Biochemist: Which surface of the target does this binder cover? The target is a cytochrome oxidase subunit II copper A binding domain-containing protein from an Acidobacteriota bacterium, and the minibinder has 65 residues.

Target: MLRKTLSILAALLSTFFVNACNSKHSAQKTTFLPVTMRRFAIEPDVIRVKQGEDVVLVVSTKDVQHGFQIEDMGINEPIQPGKPASIHLDTSKNGEFSMACSIICGPGHNGMTGKIVVE

Starting binder: MMRLTFYDDGTMALNGKALSAEEAARMLRKMGFDVTEDEVRNNPFTAEEAEQMMAQYMERLAAAA

Structure prediction before any mutation:
Amino acid sequence: MLRKTLSILAALLSTFFVNACNSKHSAQKTTFLPVTMRRFAIEPDVIRVKQGEDVVLVVSTKDVQHGFQIEDMGINEPIQPGKPASIHLDTSKNGEFSMACSIICGPGHNGMTGKIVVE
Amino acid sequence: MMRLTFYDDGTMALNGKALSAEEAARMLRKMGFDVTEDEVRNNPFTAEEAEQMMAQYMERLAAAA
């Protein structure tokens, strides 16, 4: 079933980089981090990544619609039940960047916060 | 927190630990993907494919809740 999805990616550029150095992970890498929102938390609420790392947050909700916001990165994404969002982080600058719920979801809404630490 | 890394050479790491093709295939099957060890070894995933797989996995988790 899902094998068809993997095989059918039409942008499958068969660009095989046959670089013979095979034993260290020196190749380009992408790291995926699941993030779950619920009333009233973002889990995990502290996300640590390395500066220059290619990071994608895959954000979902366990209950109702939420908004996922990282204001200092210009990110504000509605998160609908059953529709996860892929959010590419800007890890070019080190620092701490607040993340928060941006859609009012009940009395604990203002406490739905966290941070991304780029170090 | 789960930290899943896909490398350009088709290898994967979970929480910083490199996975064998067998381990990667088992993990992907637990995530709901119909793959074999030989397929993981012989047909490495691109970054674009990995992103689509992760989105599908999270979609299934949200639907099961």

Structural biologist: It covers an exposed strand edge and the sheet beside it. The binder's first strand pairs with target Q28, T30 and F32, while its third helix lies across target F32, P34, V58, P84 and S86. All structures and binding effects here are computed, with no experimental measurement behind them. Each trial is compared with the reference, the best design so far.

Biochemist: The first trial changes the binder by A21->Y + A50->V + E59->R. What do those residues touch?

Structural biologist: A21 has no steady contact, A50 rests on target F32, and E59 on target P84. Predicted affinity rises, and this becomes the reference. V50 still meets F32, Y21 stays off the interface, and R59 adds packing and a hydrogen bond at the backbone of target G82. Arginine can donate to a carbonyl, which glutamate cannot, though the credit may be shared.

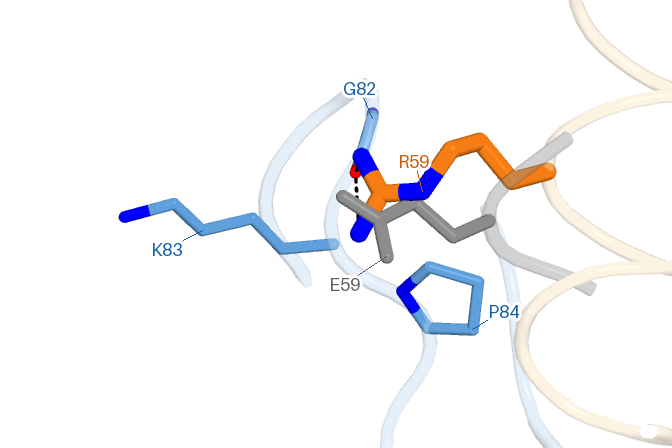
E59->R near target G82, K83 and P84, with the old side chain gray, the new one orange and target residues blue. Only one of the repeated predictions is pictured each time, with dashes for its possible hydrogen bonds; the text follows the consensus of the predictions, so the two can differ.

Biochemist: What about D8->E + K30->R + A47->P?

Structural biologist: D8 hydrogen-bonds to the backbone of target Q28, A47 grazes target T30 and F32, and binder K30 has no lasting contact. The variant is predicted to bind worse. E8 keeps the main-chain pairing but loses the side-chain bond, perhaps because it is too long, and P47 only brushes F32. The cause isn't isolated.

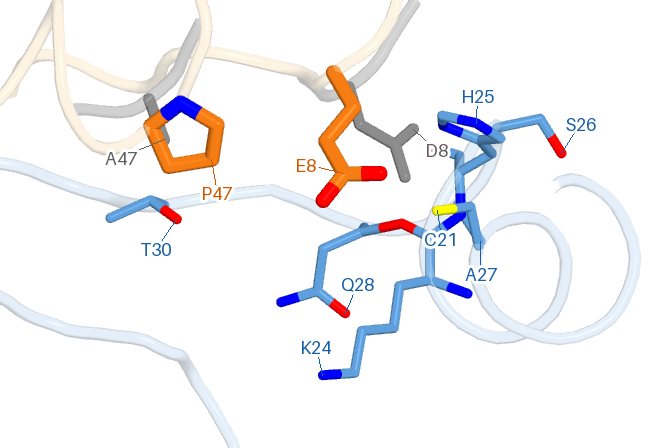
D8->E and A47->P, with target residues including H25, Q28 and T30.

Biochemist: How does L4->N + D34->M + A55->M fare?

Structural biologist: L4 pairs with target F32 through its backbone, A55 skims target V58 and P84, and D34 is off the interface. Predicted affinity falls sharply, and no reliable complex emerges. Perhaps leucine helps hold the binder's strand in shape, but there are no new contacts to check that against.

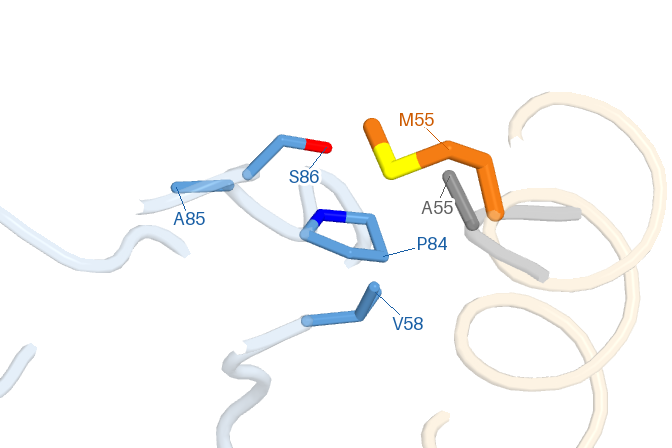
A55->M beside target V58, P84, A85 and S86.

Biochemist: And L4->Y + F6->E + E51->K?

Structural biologist: L4 and F6 pair with target F32 and T30. E51 lies against target F32 and S86, hydrogen-bonding to the serine. The modelled interface deteriorates badly, leaving the binder's placement uncertain. Altering the strand and reversing a charge on the helix may disturb both parts of the binding face.

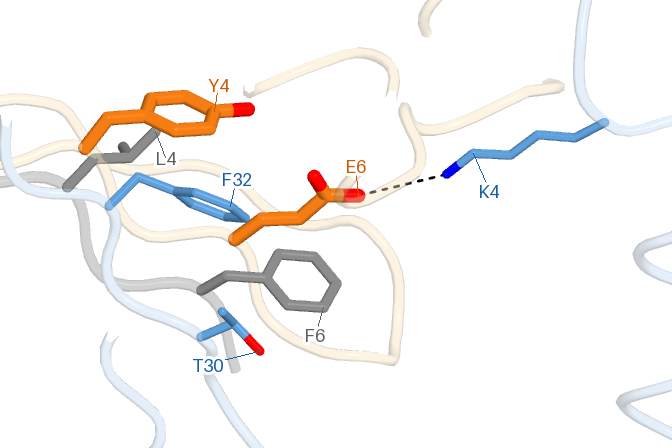
F6->E and L4->Y with target K4, T30 and F32.

Biochemist: What happens with R3->L + F6->M + E49->D + Q52->E?

Structural biologist: Binder R3 lies along target T31 and L33, hydrogen-bonds to the backbone of target R48, and forms a salt bridge with target E53. F6 pairs with target T30, while E49 and Q52 lack steady contacts. Predicted affinity falls. M6 preserves the pairing and L3 the packing, but leucine can make neither the hydrogen bond nor the salt bridge, a likely cost.

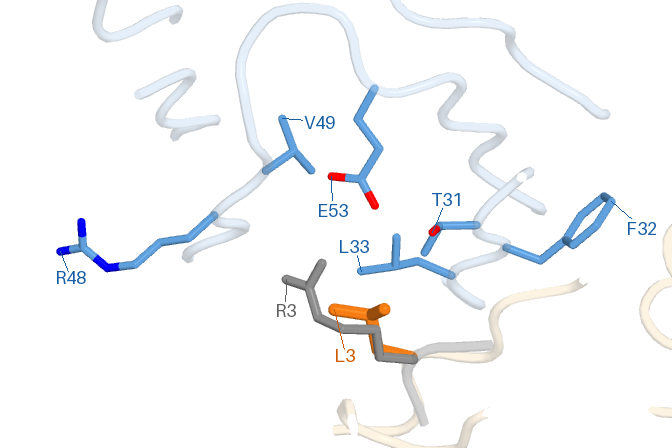
R3->L among target residues including T31, L33, R48 and E53.

Biochemist: Take M2->W + N43->V + F45->Q.

Structural biologist: Of these, only M2 has a steady contact, with target P34. This design is predicted to bind much worse, and its position on the target is unresolved. Tryptophan might crowd the site, or the changes at 43 and 45 might unsettle the binder's fold. The contacts can't decide.

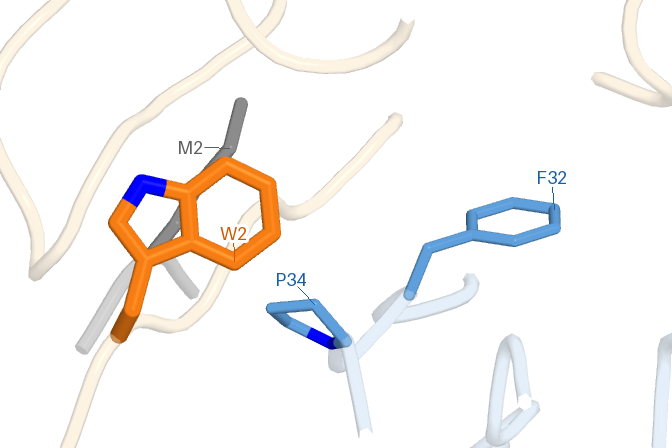
M2->W next to target F32 and P34.

Biochemist: Where does F6->D + E51->H + A55->Q lead?

Structural biologist: Beforehand, F6 pairs with target T30, E51 meets target F32 and S86, and A55 hardly reaches target V58 and P84. The modelled interface deteriorates. Yet D6 and H51 retain those contacts, and Q55 gains hydrogen bonds to S86 and the P84 backbone, although binder R59 loses its bond to target G82. Aspartate's poor fit in strands may outweigh the gains.

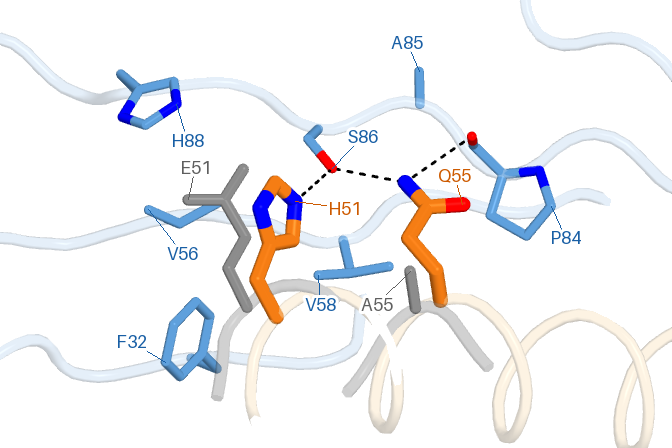
E51->H and A55->Q, with target residues including F32, V58, P84 and S86.

Biochemist: What of L4->V + F45->W + E51->R + M54->N?

Structural biologist: L4, E51 and M54 all meet target F32. E51 also bonds to target S86, M54 covers target P34 and V58, and F45 has no steady partner. Predicted affinity falls a long way, with no dependable binding arrangement. Asparagine seems ill suited to that hydrophobic patch, but any of these substitutions could contribute.

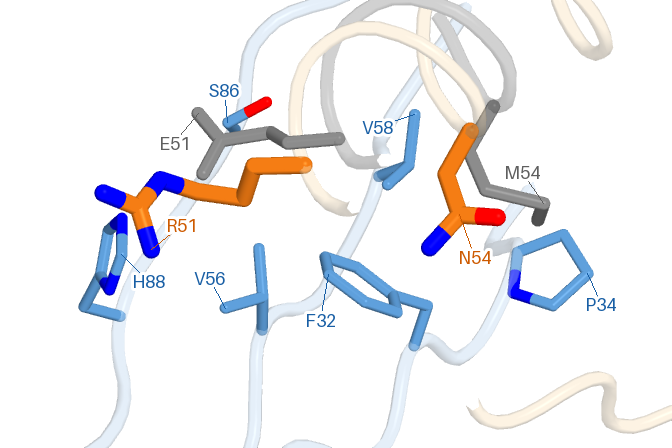
E51->R and M54->N, overlaid on the reference's pose, near target F32, P34, V58 and S86.

Biochemist: How about D8->E + T11->S + N43->Y + E49->D?

Structural biologist: Only D8 engages the target, at Q28. The result is predicted to bind worse. E8 again gives up the side-chain hydrogen bond, and the other positions remain out of contact, so nothing visible compensates.

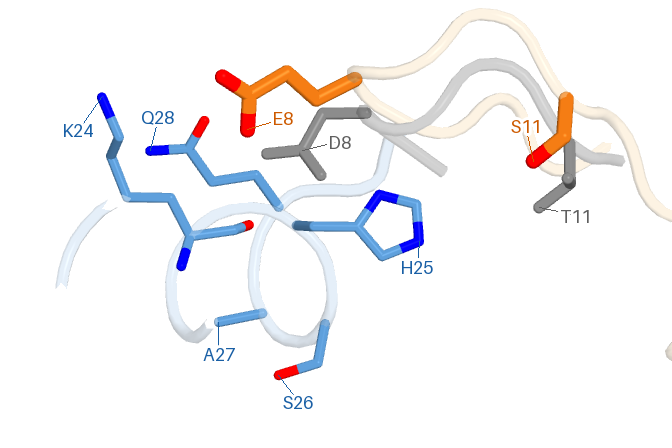
D8->E and T11->S beside target K24 through Q28.

Biochemist: And M2->E + D8->S + Y21->A?

Structural biologist: M2 sits on target P34, D8 bonds to target Q28, and Y21 has no stable contact. Predicted affinity falls. S8 reproduces aspartate's hydrogen bonds and E2 still touches P34, so the contacts don't explain it. A charge against proline's nonpolar ring, or the loss of tyrosine within the binder, could matter.

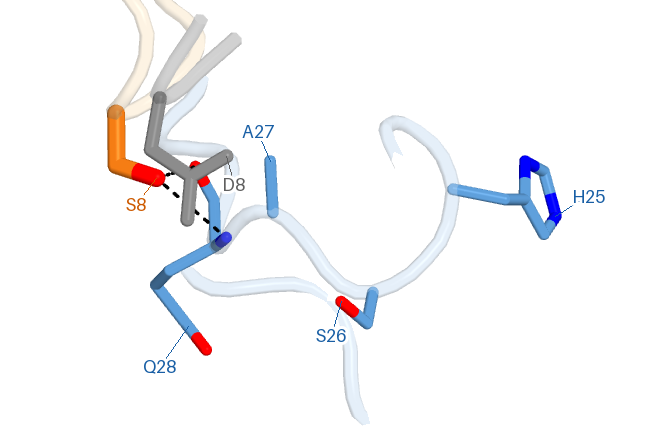
D8->S with target H25, S26, A27 and Q28.

Biochemist: What does N43->F + Q52->R + R59->Y do?

Structural biologist: N43 and Q52 are clear of the target, while R59 contacts target G82 and P84 and bonds to the G82 backbone. Here the modelled interface deteriorates. Y59 keeps the packing without the hydrogen bond, which may account for part of the loss.

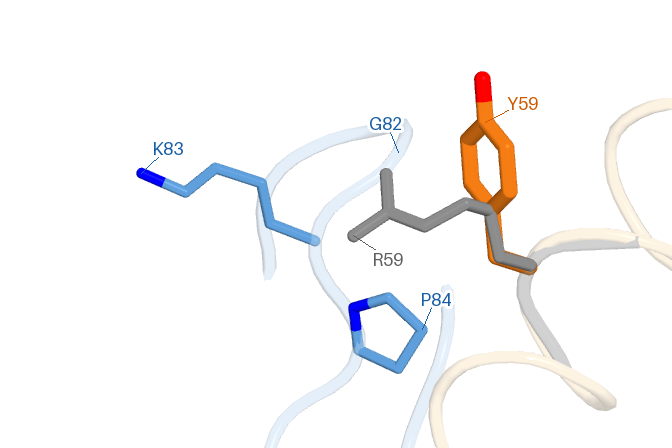
R59->Y near target G82, K83 and P84.

Biochemist: Consider L4->H + P44->D + V50->F.

Structural biologist: L4 pairs with target F32, V50 leans on that same residue, and binder P44 has no steady contact. The variant is predicted to bind far worse, and its docking is uncertain. Histidine may fit poorly in leucine's place, or phenylalanine may crowd F32.

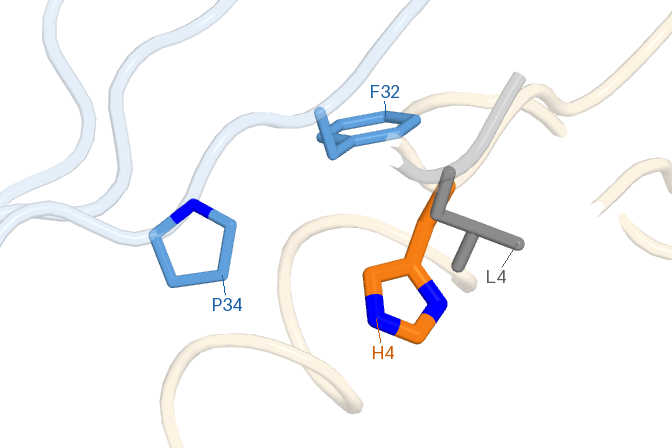
L4->H beside target F32 and P34.

Biochemist: What comes of D8->E + A18->L + A55->R?

Structural biologist: D8 bonds to target Q28, A18 has no regular partner, and A55 only grazes target V58 and P84. Predicted affinity rises substantially, making this the reference. R55 lays its long chain over V58 and P84 and hydrogen-bonds to target S86. L18 reaches target H25, as does binder Y7. E8 loses the side-chain bond as before, so the larger residues at 18 and 55 are the likelier sources of the gain.

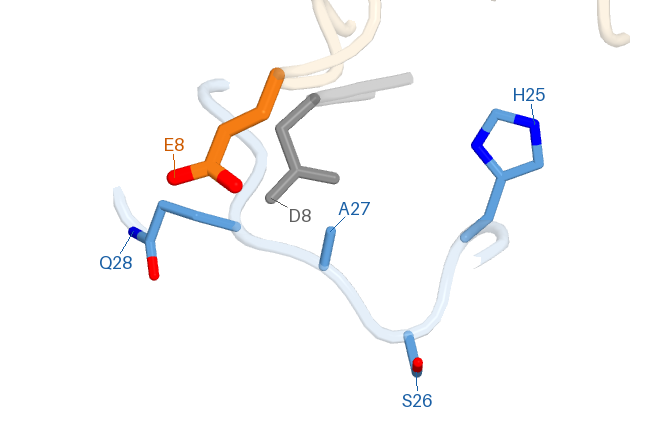
D8->E alongside target H25, S26, A27 and Q28.

Biochemist: How does M1->L + Y7->H + E51->S compare?

Structural biologist: In the reference, M1 touches target L33 and P44, Y7 touches target H25 and K29, and E51 touches target F32 and S86. This version is predicted to bind worse. L1 loses L33, both H7 and binder L18 lose H25, and S51 still hydrogen-bonds to S86 but no longer packs against it. The shorter side chains probably cover too little surface.

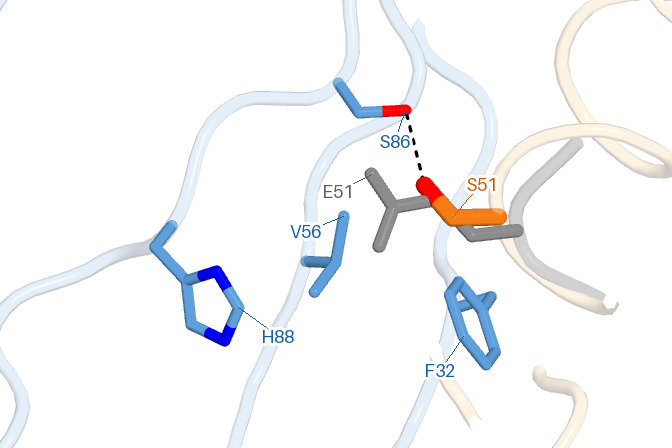
E51->S with target F32, V56, S86 and H88.

Biochemist: And L4->N + F45->P + R59->F?

Structural biologist: L4 pairs with target F32, F45 now rests on the target's R3, and R59 bonds to target G82. The modelled interface deteriorates severely. P45 loses its contact, F59 packs without a hydrogen bond, and binder L18 leaves target H25. N4 keeps the backbone pairing, so any harm from replacing leucine may lie in the binder's own packing.

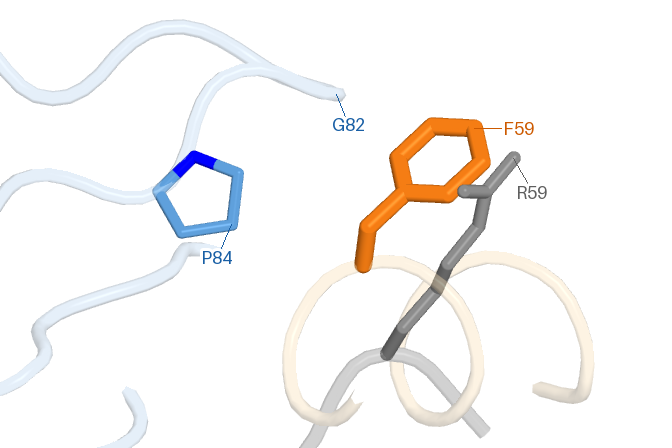
R59->F against target G82 and P84.

Biochemist: What about T11->S + A47->P + V50->G + Q56->E?

Structural biologist: T11 contacts target H25, V50 lies on target F32, A47 brushes that ring, and Q56 has no steady contact. Predicted affinity rises, and the reference takes these substitutions. S11, P47 and G50 touch the target only lightly, and binder R59 loses its bond to target G82, but binder F6 now packs against F32. Removing valine may make room for it, although the contacts explain the gain only partly.

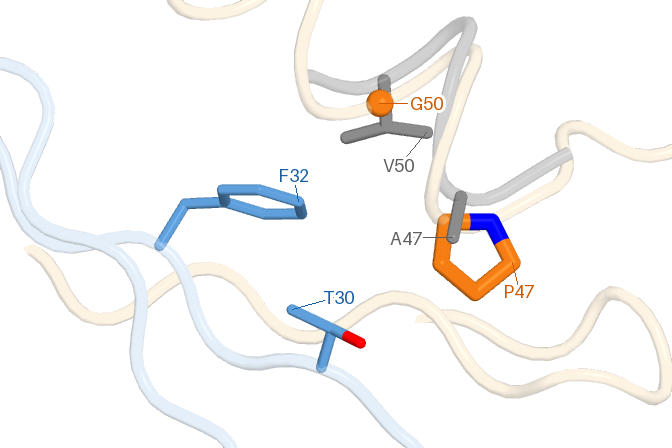
A47->P and V50->G near target T30 and F32.

Biochemist: Which design is best overall?

Structural biologist: That one. It is predicted to bind much better than the start, with a confidently modelled interface. It carries D8->E + T11->S + A18->L + A21->Y + A47->P + V50->G + A55->R + Q56->E + E59->R.

Final binder: MMRLTFYEDGSMALNGKLLSYEEAARMLRKMGFDVTEDEVRNNPFTPEEGEQMMREYMRRLAAAA

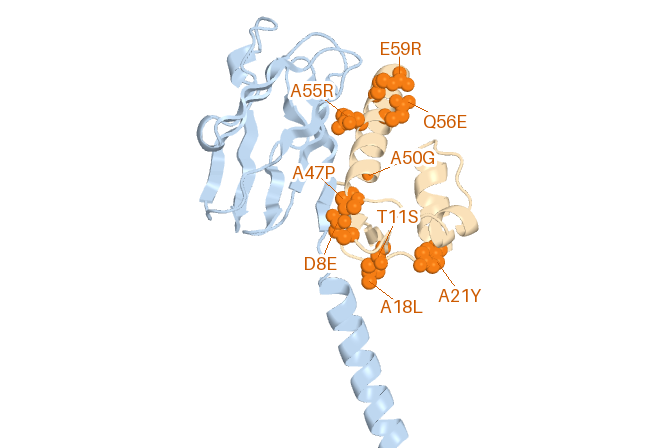
The whole final complex, with the target pale blue, the binder pale orange and side chains that differ from the start as orange spheres.

Biochemist: So what does this target want from a binder?

Structural biologist: The predictions favor a strand whose positions 4, 6 and 8 pair with target F32, T30 and Q28, plus arginine at 3 to reach target E53. They favor hydrophobic cover from binder M1, M2, F6, M54 and M58 over target F32, L33, P34 and V58, with Y7 against target K29 and L18 against target H25. On the helix, they favor glutamate at 51 and arginine at 55 bonding to target S86, arginine at 59 over target G82 and P84, and little bulk at 50.

They disfavor replacing binder L4, since every such variant is predicted to bind far worse. Designs with an acidic residue at 2 or 6, a basic one at 51, a polar one at 54 or an aromatic one at 59 also lose predicted affinity. Because substitutions always come in groups, these preferences remain inferences.